The target is a rhodanese domain-containing protein from Floricoccus.

Target sequence: MIEQISTTDLENLINKDKDDSLIIVDVREPYEYEEGHIADSVNIPLNQLPLALESFEEDQNYYIICHLGQRSMHACNYLAANDIKTTNVIGGMEAWTGDIEIGNEY

Starting nanobody sequence, numbered sequentially along the chain: QVQLQESGGGLVQAGGSLRLSCAASGSDPRIRRMGWYRQAPGKLRELVAAIHKGRIKIYADSVKGRFTISRDNAKNTVYLQMNSLKAEDTAVYYCNAYSRENGQTSNYWGQGTQVTVSS

Predicted complex (target, then binder):
């Protein structure tokens, strides 16, 4: 049911994404996101997802990441129960070796 | 270069609704996000709502459930539907477009449109 992707494969998808179509949602706490996150990702903390369902659309696929992959799997299960298509990022930010942004651009 | 033109502001009673529009002209292929900020007198400009890459919407906590952001790609226009308006929503609302390229960021701003909510 829940699709999964490695951080290496996600980085390759980002590098090939000429349409700039990939949406990465980081479900860690704001302080974790601010210390370093995947470039161009969006922070929606796990505990805020029930209040953030209107942020998502059913015809889009969202890549969900957290620190190690556990919170993001919970997020994927929650979002899938609400008919939102998601892909869990295995290994989380712990395994990420790609571009990093610091701070919050919102 | 992108230019942003807001419209739809005005005076409305508390509990009422307004719809803001922001038409973008020109082009910048690195636009990642478009959205709305607001600024009340004596306060800092704050995010209201944004659409990131046209695929995910972000809302300030103070407007969740009341405001809805949307985009018409054919008209290159972003809308803010504002329902259940409160006196605290009174502010100048600015359209914003955010671009990012190789770690460099740029922001485009509209002139602003006044929204006044009377009690």
């Amino acid at each position: 049911m829940i699709e999964q992707i490695s951080t290496t494969d996600l980085e390759n998808l980002i590098n090939k994404d000429k349409d700039d179509s990939l949406i990465i949602v980081d479900v860690r706490e704001p302080y974790e996101y601010e210390e370093g996150h995947i470039a161009d990702s969006v922070n929606i903390p796990l505990n805020q997802l029930p209040l953030a369902l209107e942020s998502f659309e059913e015809d889009q696929n969202y890549y969900i990441i957290c620190h190690l992959g556990q919170r993001s799997m919970h997020a994927c299960n929650y979002l899938a129960a609400n008919d939102i298509k998601t892909t869990n990022v295995i290994g989380g930010m712990e395994a990420w070796t790609g571009d990093i942004e610091i701070g919050n651009e919102y | 270069q992108v230019q942003l033109q807001e419209s739809g502001g005005g005076l409305v009673q508390a509990g009422g609704s307004l719809r803001l529009s922001c038409a973008a002209s020109g082009s910048d292929p690195r636009i990642r996000r478009m959205g709305w900020y607001r600024q009340a007198p004596g306060k800092l400009r704050e995010l209201v709502a944004a659409i990131h890459k046209g695929r995910i919407k972000i809302y300030a906590d103070s407007v969740k459930g009341r405001f809805t952001i949307s985009r018409d790609n054919a008209k290159n226009t972003v809308y803010l539907q504002m329902n259940s308006l409160k006196a605290e929503d009174t502010a100048v609302y600015y359209c914003n477009a955010y671009s990012r390229e190789n770690g460099q960021t740029s922001n485009y701003w509209g002139q602003g449109t006044q929204v006044t909510v009377s009690s």

Every structure and binding effect described here is computed, not measured.

Swapped into the starting design, our first reference, the CDR2 mutation K53N is predicted to impair binding. Neither molecule docks convincingly, so contacts cannot tell us why, and the binder keeps Lys53.

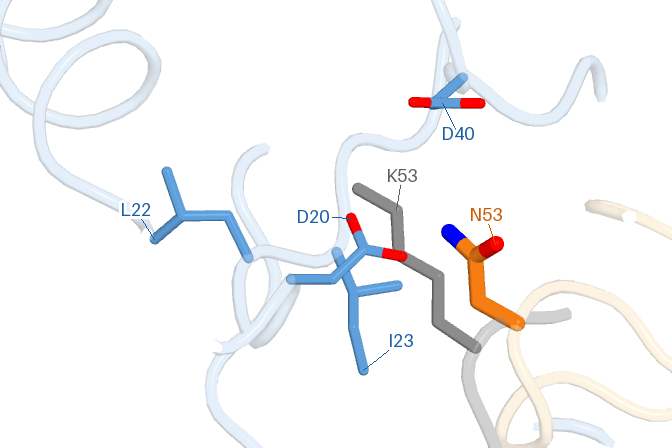
K53N near target Asp20, Leu22, Ile23 and Asp40, with the old side chain gray, the new one orange and target residues blue. The close-ups each come from a single predicted structure, whose polar contacts are dashed; the description keeps to bonds found in a majority of the models.

If the binder takes on K53N+R55H, its engagement will likely be impaired. Both mutations remove positive charge from CDR2, which may matter, but there is still no reliable complex to inspect. The reference stays.

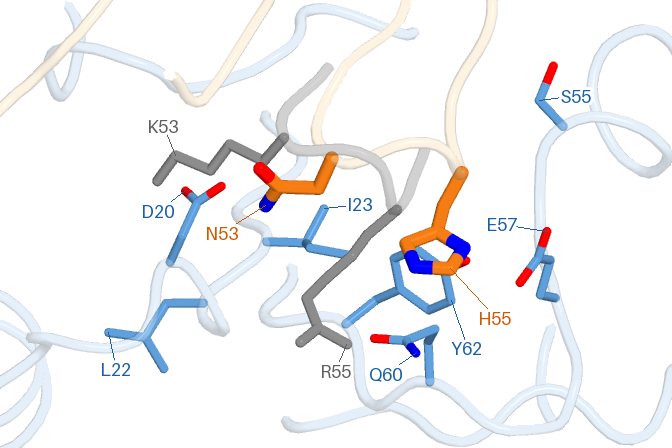
K53N+R55H, with target Asp20, Ile23, Glu57, Gln60 and Tyr62.

The predicted effect of Y98E+R100K, in CDR3, is improved engagement. A defined complex now emerges, in which binder Lys100 forms a salt bridge with target Glu101 while binder Glu98 finds no consistent partner. I cannot divide the credit between them, and both enter the new reference.

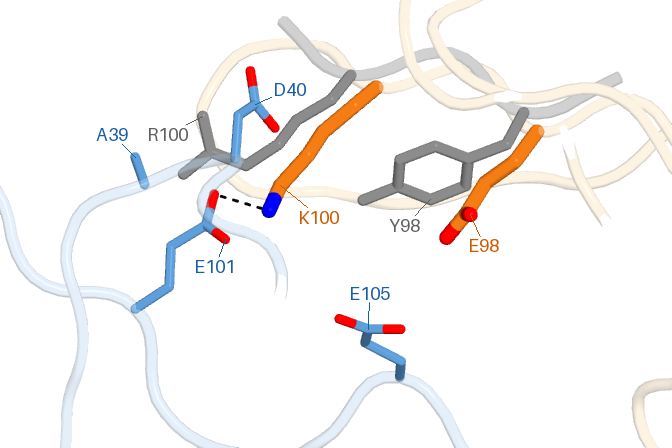
Y98E+R100K, with target Ala39, Asp40, Glu101 and Glu105.

For R32S+K53R, the computed verdict is strongly unfavorable. In the reference, Arg32 of CDR1 pairs with target Asp40. Binder Lys53 bridges target Asp20 and Asp40, lies against Ile23 and hydrogen-bonds to the Leu22 backbone. The variant loses its defined placement and is dropped. Serine gives up a charge beside these acidic loops, and arginine may fit the lysine's site poorly, so either could be responsible.

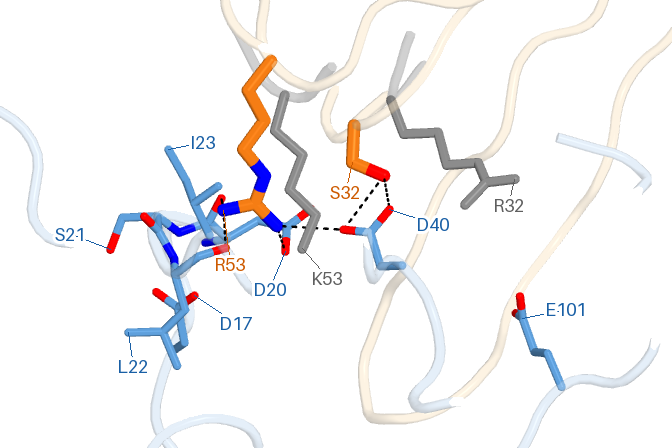
R32S+K53R, with target Asp17, Asp20, Leu22, Ile23 and Asp40.

Introduced into the reference, R55L+Y59H weakens predicted binding. Binder Arg55 lies along target Ser21, Ile23 and Gln60, hydrogen-bonding to Gln60 and the Ser21 backbone, and through its own backbone to Tyr62. Further along CDR2, Tyr59 rests on target Glu54. Leucine cannot offer side-chain hydrogen bonds, but with two mutations and no trustworthy complex, the cause stays open. Neither is kept.

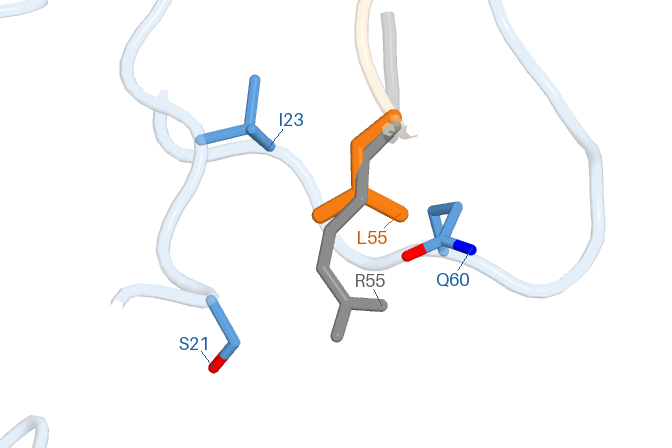
R55L, with the variant superimposed on the earlier design's pose beside target Ser21, Ile23 and Gln60.

With K100T, engagement will likely be severely impaired. Threonine is short and neutral, unable to reproduce the lysine's salt bridge to target Glu101, and the binder no longer settles in place. This reference seems to depend on a long, positive side chain here, so Lys100 stays.

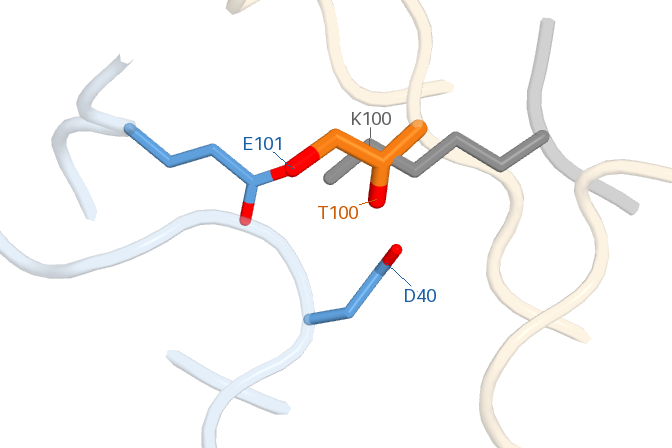
K100T, with target Asp40 and Glu101.

Modelled engagement for I58Y+K100S is greatly reduced relative to the reference. Binder Ile58, in CDR2, makes a hydrophobic contact with target Val42, and the variant has no dependable binding mode. Because serine also removes the bridge to target Glu101, the tyrosine cannot be judged separately. Both are discarded.

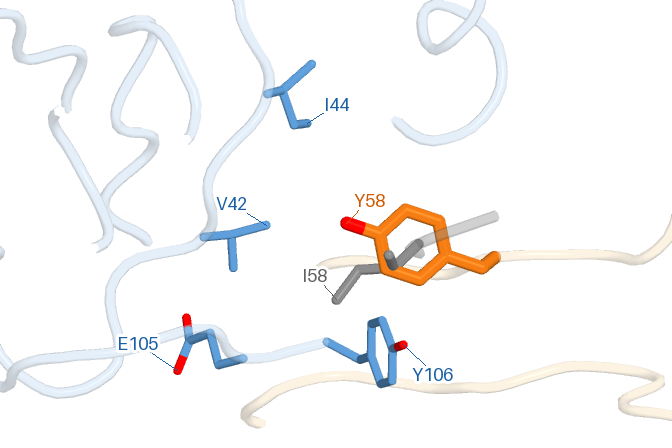
I58Y, with target Val42, Ile44, Glu105 and Tyr106.

Evaluated alone, I58R gets a strongly unfavorable prediction. A long, charged side chain replaces the compact hydrocarbon against target Val42, and the docking becomes uncertain. I infer that this spot prefers a modest, nonpolar residue, and the reference retains isoleucine.

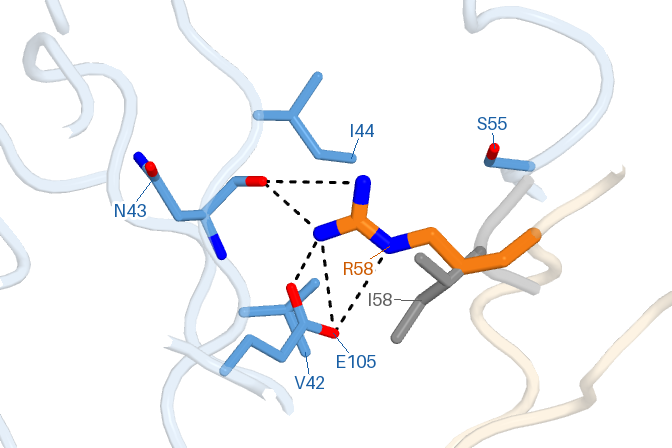
I58R, with target Val42, Asn43, Ile44, Ser55 and Glu105.

Putting K53G into the reference sharply impairs predicted binding. Glycine has neither the amine that pairs with target Asp20 and Asp40 nor the aliphatic stem to lie on Ile23, and it may also loosen CDR2. No convincing complex remains, and Lys53 is retained.

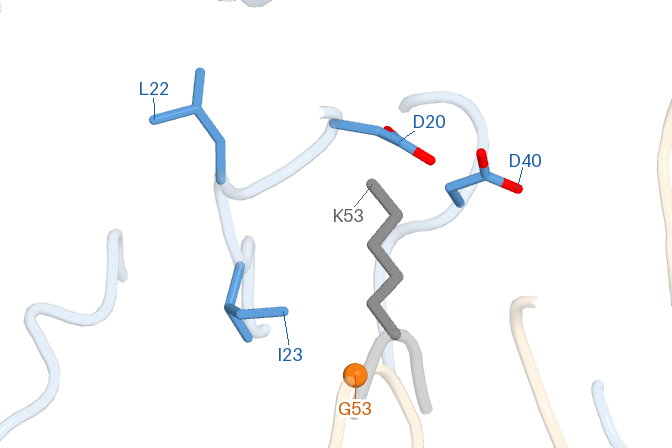
K53G, with the variant superimposed on the earlier design's pose beside target Asp20, Leu22, Ile23 and Asp40.

Should the binder adopt R32P+Y59N, its engagement is expected to suffer. Proline forfeits the salt bridge to target Asp40 and constrains the CDR1 backbone, while asparagine removes the ring that rests on target Glu54. The variant cannot be placed reliably, and the pair is rejected without our knowing which matters more.

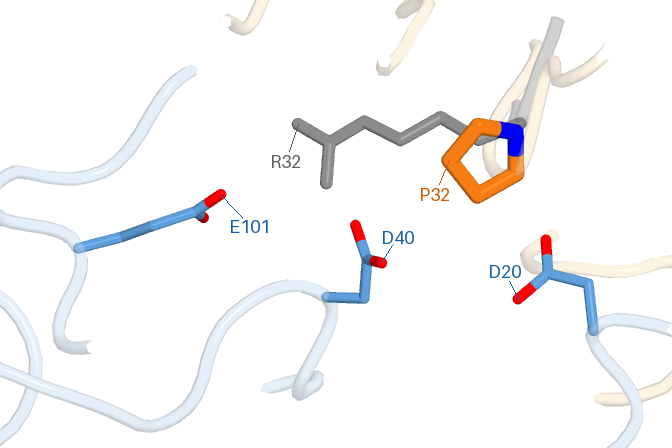
R32P, with target Asp20, Asp40 and Glu101.

The computed effect of I56L is an improvement over the reference. Binder Ile56, in CDR2, sits among target Ile23, Ser55, Phe56 and Tyr62, and leucine keeps these neighbors while also reaching Val42. Moving the branch one carbon outward apparently fills this largely hydrophobic pocket better. Elsewhere, binder Arg33 gains a hydrogen bond to target Tyr106, and binder Arg55 trades its packing against target Ser21 for a salt bridge with Glu57. This variant becomes the reference.

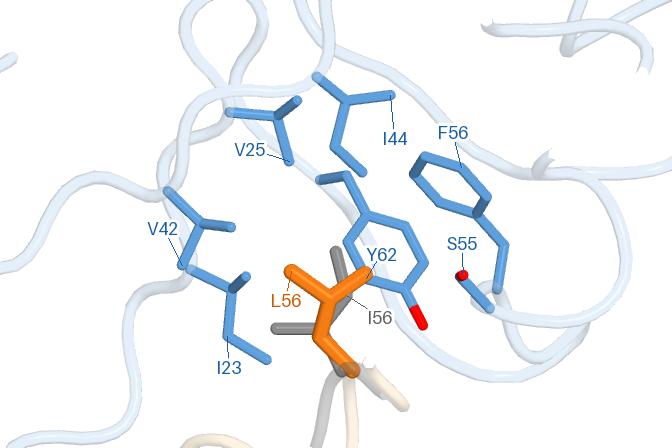
I56L, with target Ile23, Val25, Val42, Ser55, Phe56 and Tyr62.

For R32G, the predicted effect on binding is strongly unfavorable. The arginine both leans on target Asp40 and pairs with its charge, whereas glycine makes no lasting contact. The complex survives with rearrangements: binder Arg55 and Lys64 gain hydrogen bonds to the target backbone, but Arg55 loses target Glu57 and binder Lys57 stops packing against target Ser55. The missing positive charge is a plausible cause, and the reference stands.

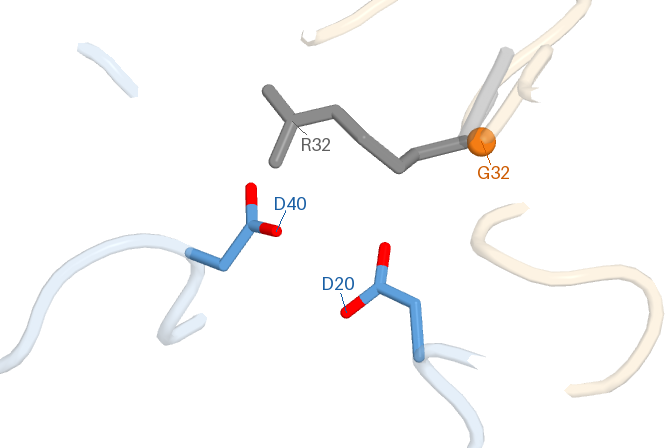
R32G, with target Asp20 and Asp40.

Swapped into the reference, I58W+Y59R greatly weakens modelled binding. Binder Ile58 now lies against target Tyr106, but tryptophan finds no stable contact, and binder Arg33 loses its hydrogen bond to that tyrosine. Binder Arg59 stays against target Glu54 and adds a salt bridge, as binder Lys57 does with target Glu57. Those gains evidently do not compensate. Excess bulk at position 58 would fit the earlier variants, though it is not isolated here. Neither mutation is kept.

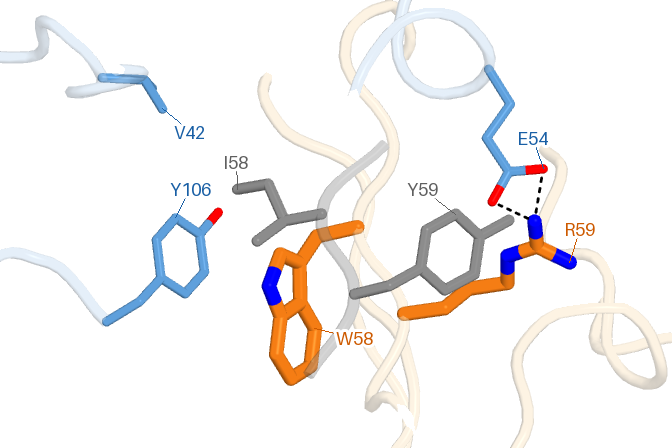
I58W+Y59R, with target Val42, Glu54 and Tyr106.

If the binder takes on R33S, in CDR1, its engagement will likely be enhanced. Arginine lies against target Tyr106 and hydrogen-bonds to it, while serine only grazes it. However, binder Ala50 now contacts that tyrosine and binder His52 hydrogen-bonds to it, suggesting that the smaller residue lets it settle against CDR2. Binder Arg32 also gains a salt bridge to target Asp20, although binder Lys100 loses its bridge to target Glu101. Ser33 is carried forward.

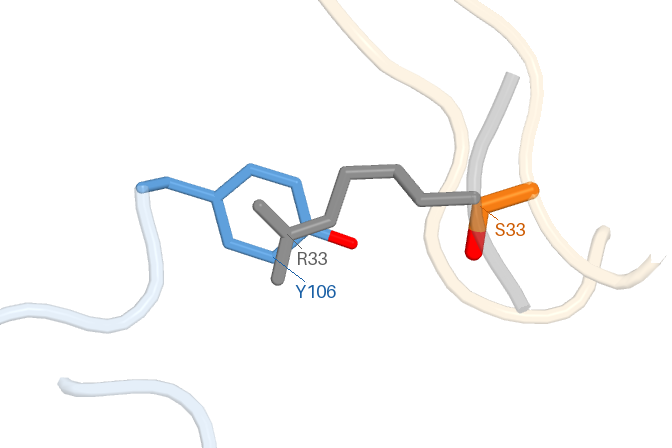
R33S, with target Tyr106.

With R55L alone, predicted engagement falls far below the reference. Here binder Arg55 pairs with target Glu57 and Asp59, hydrogen-bonds to Gln60 and lies across Ile23. Leucine could mimic the arginine's greasy stem but not its polar head, which probably explains why no clear binding mode survives. Arg55 stays.

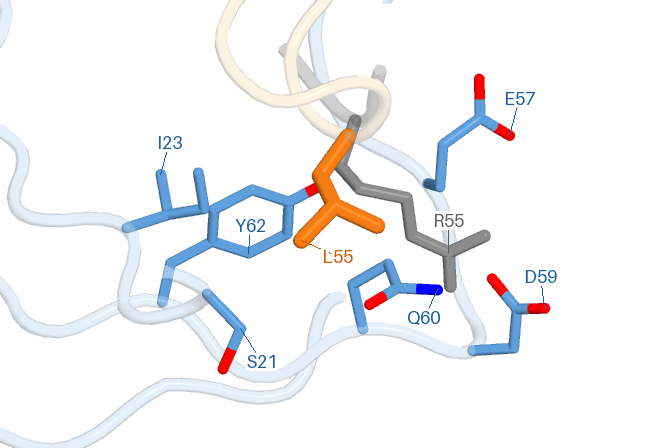
R55L, with target Ser21, Ile23, Glu57, Asp59, Gln60 and Tyr62.

For R32K+E98W, the computed call is favorable. Lysine preserves the arginine's salt bridges with target Asp20 and Asp40 and also nestles against Asp40. Tryptophan replaces an unengaged glutamate and lies on target Glu105 and Tyr106, plausibly adding buried surface while removing a negative charge near an acidic stretch. Binder Ser33 now hydrogen-bonds to that tyrosine, and binder Arg55 exchanges its bridge to target Glu57 for a hydrogen bond to the Ser21 backbone. The gain belongs to the pair, and both join the reference.

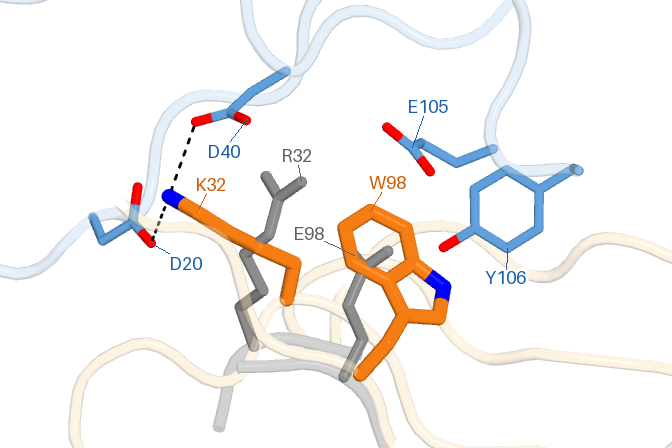
R32K+E98W, with the old binder superimposed on the new pose beside target Asp20, Asp40, Glu105 and Tyr106.

Placed in the reference, S33D+K53R is predicted to impair binding severely. Binder Asp33 keeps the hydrogen bond to target Tyr106 but loses the packing. Binder Arg53 bridges target Asp17 and Asp40 instead of Asp20, while binder Lys32 loses its salt bridges and turns to the backbone of target Asp19. The arginine may displace Lys32, or the adjacent aspartate may offset its charge. The pair is rejected.

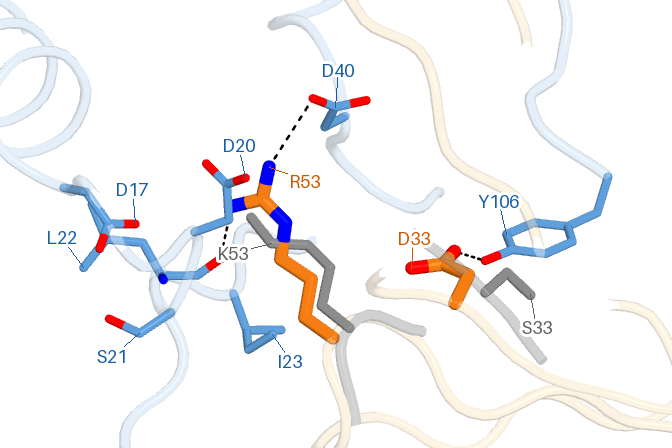
S33D+K53R, with target Asp17, Asp20, Leu22, Ile23, Asp40 and Tyr106.

The best design overall therefore carries R32K+R33S+I56L+Y98W+R100K, with position 98 reaching tryptophan by way of glutamate. It has a confidently modelled interface and is predicted to bind far better than the start.

Final sequence: QVQLQESGGGLVQAGGSLRLSCAASGSDPRIKSMGWYRQAPGKLRELVAAIHKGRLKIYADSVKGRFTISRDNAKNTVYLQMNSLKAEDTAVYYCNAWSKENGQTSNYWGQGTQVTVSS

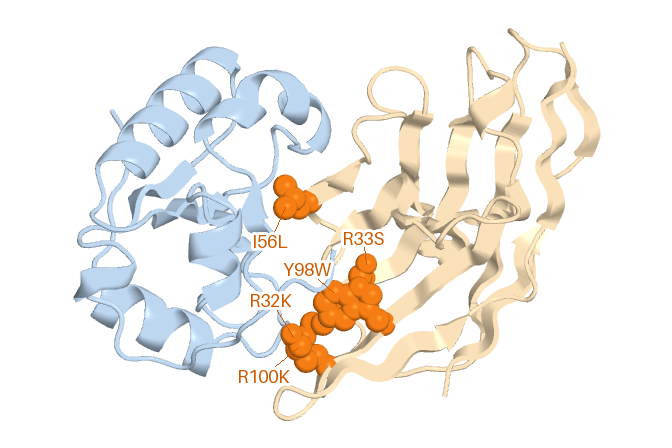
The whole final complex, with the target pale blue, the binder pale orange and side chains that differ from the start as orange spheres.

The predictions favor a binder with a snug hydrophobic center surrounded by long, positive side chains. CDR2 supplies that center: Leu56 fits among target Ile23, Val25, Val42, Phe56 and Tyr62, and binder Ile58 covers target Val42 and Tyr106. Around it, binder Lys32 and Lys53 serve the target's Asp20 and Asp40 patch, binder Arg55 hydrogen-bonds to target Ser21 and Gln60, and binder Lys100 pairs with target Glu101 and Glu105. Target Tyr106 appears best accommodated by a small serine at binder position 33, with Leu47, Ala50, His52 and the aromatic Trp98 around it.

The same predictions argue against removing the positive charge at binder positions 32, 53, 55 or 100, and against bulky or charged residues at 58. Arginine at 53 and replacements for Tyr59 also fare poorly, though they are only seen alongside other mutations. Positive charge seems to help only where the side chain also fits.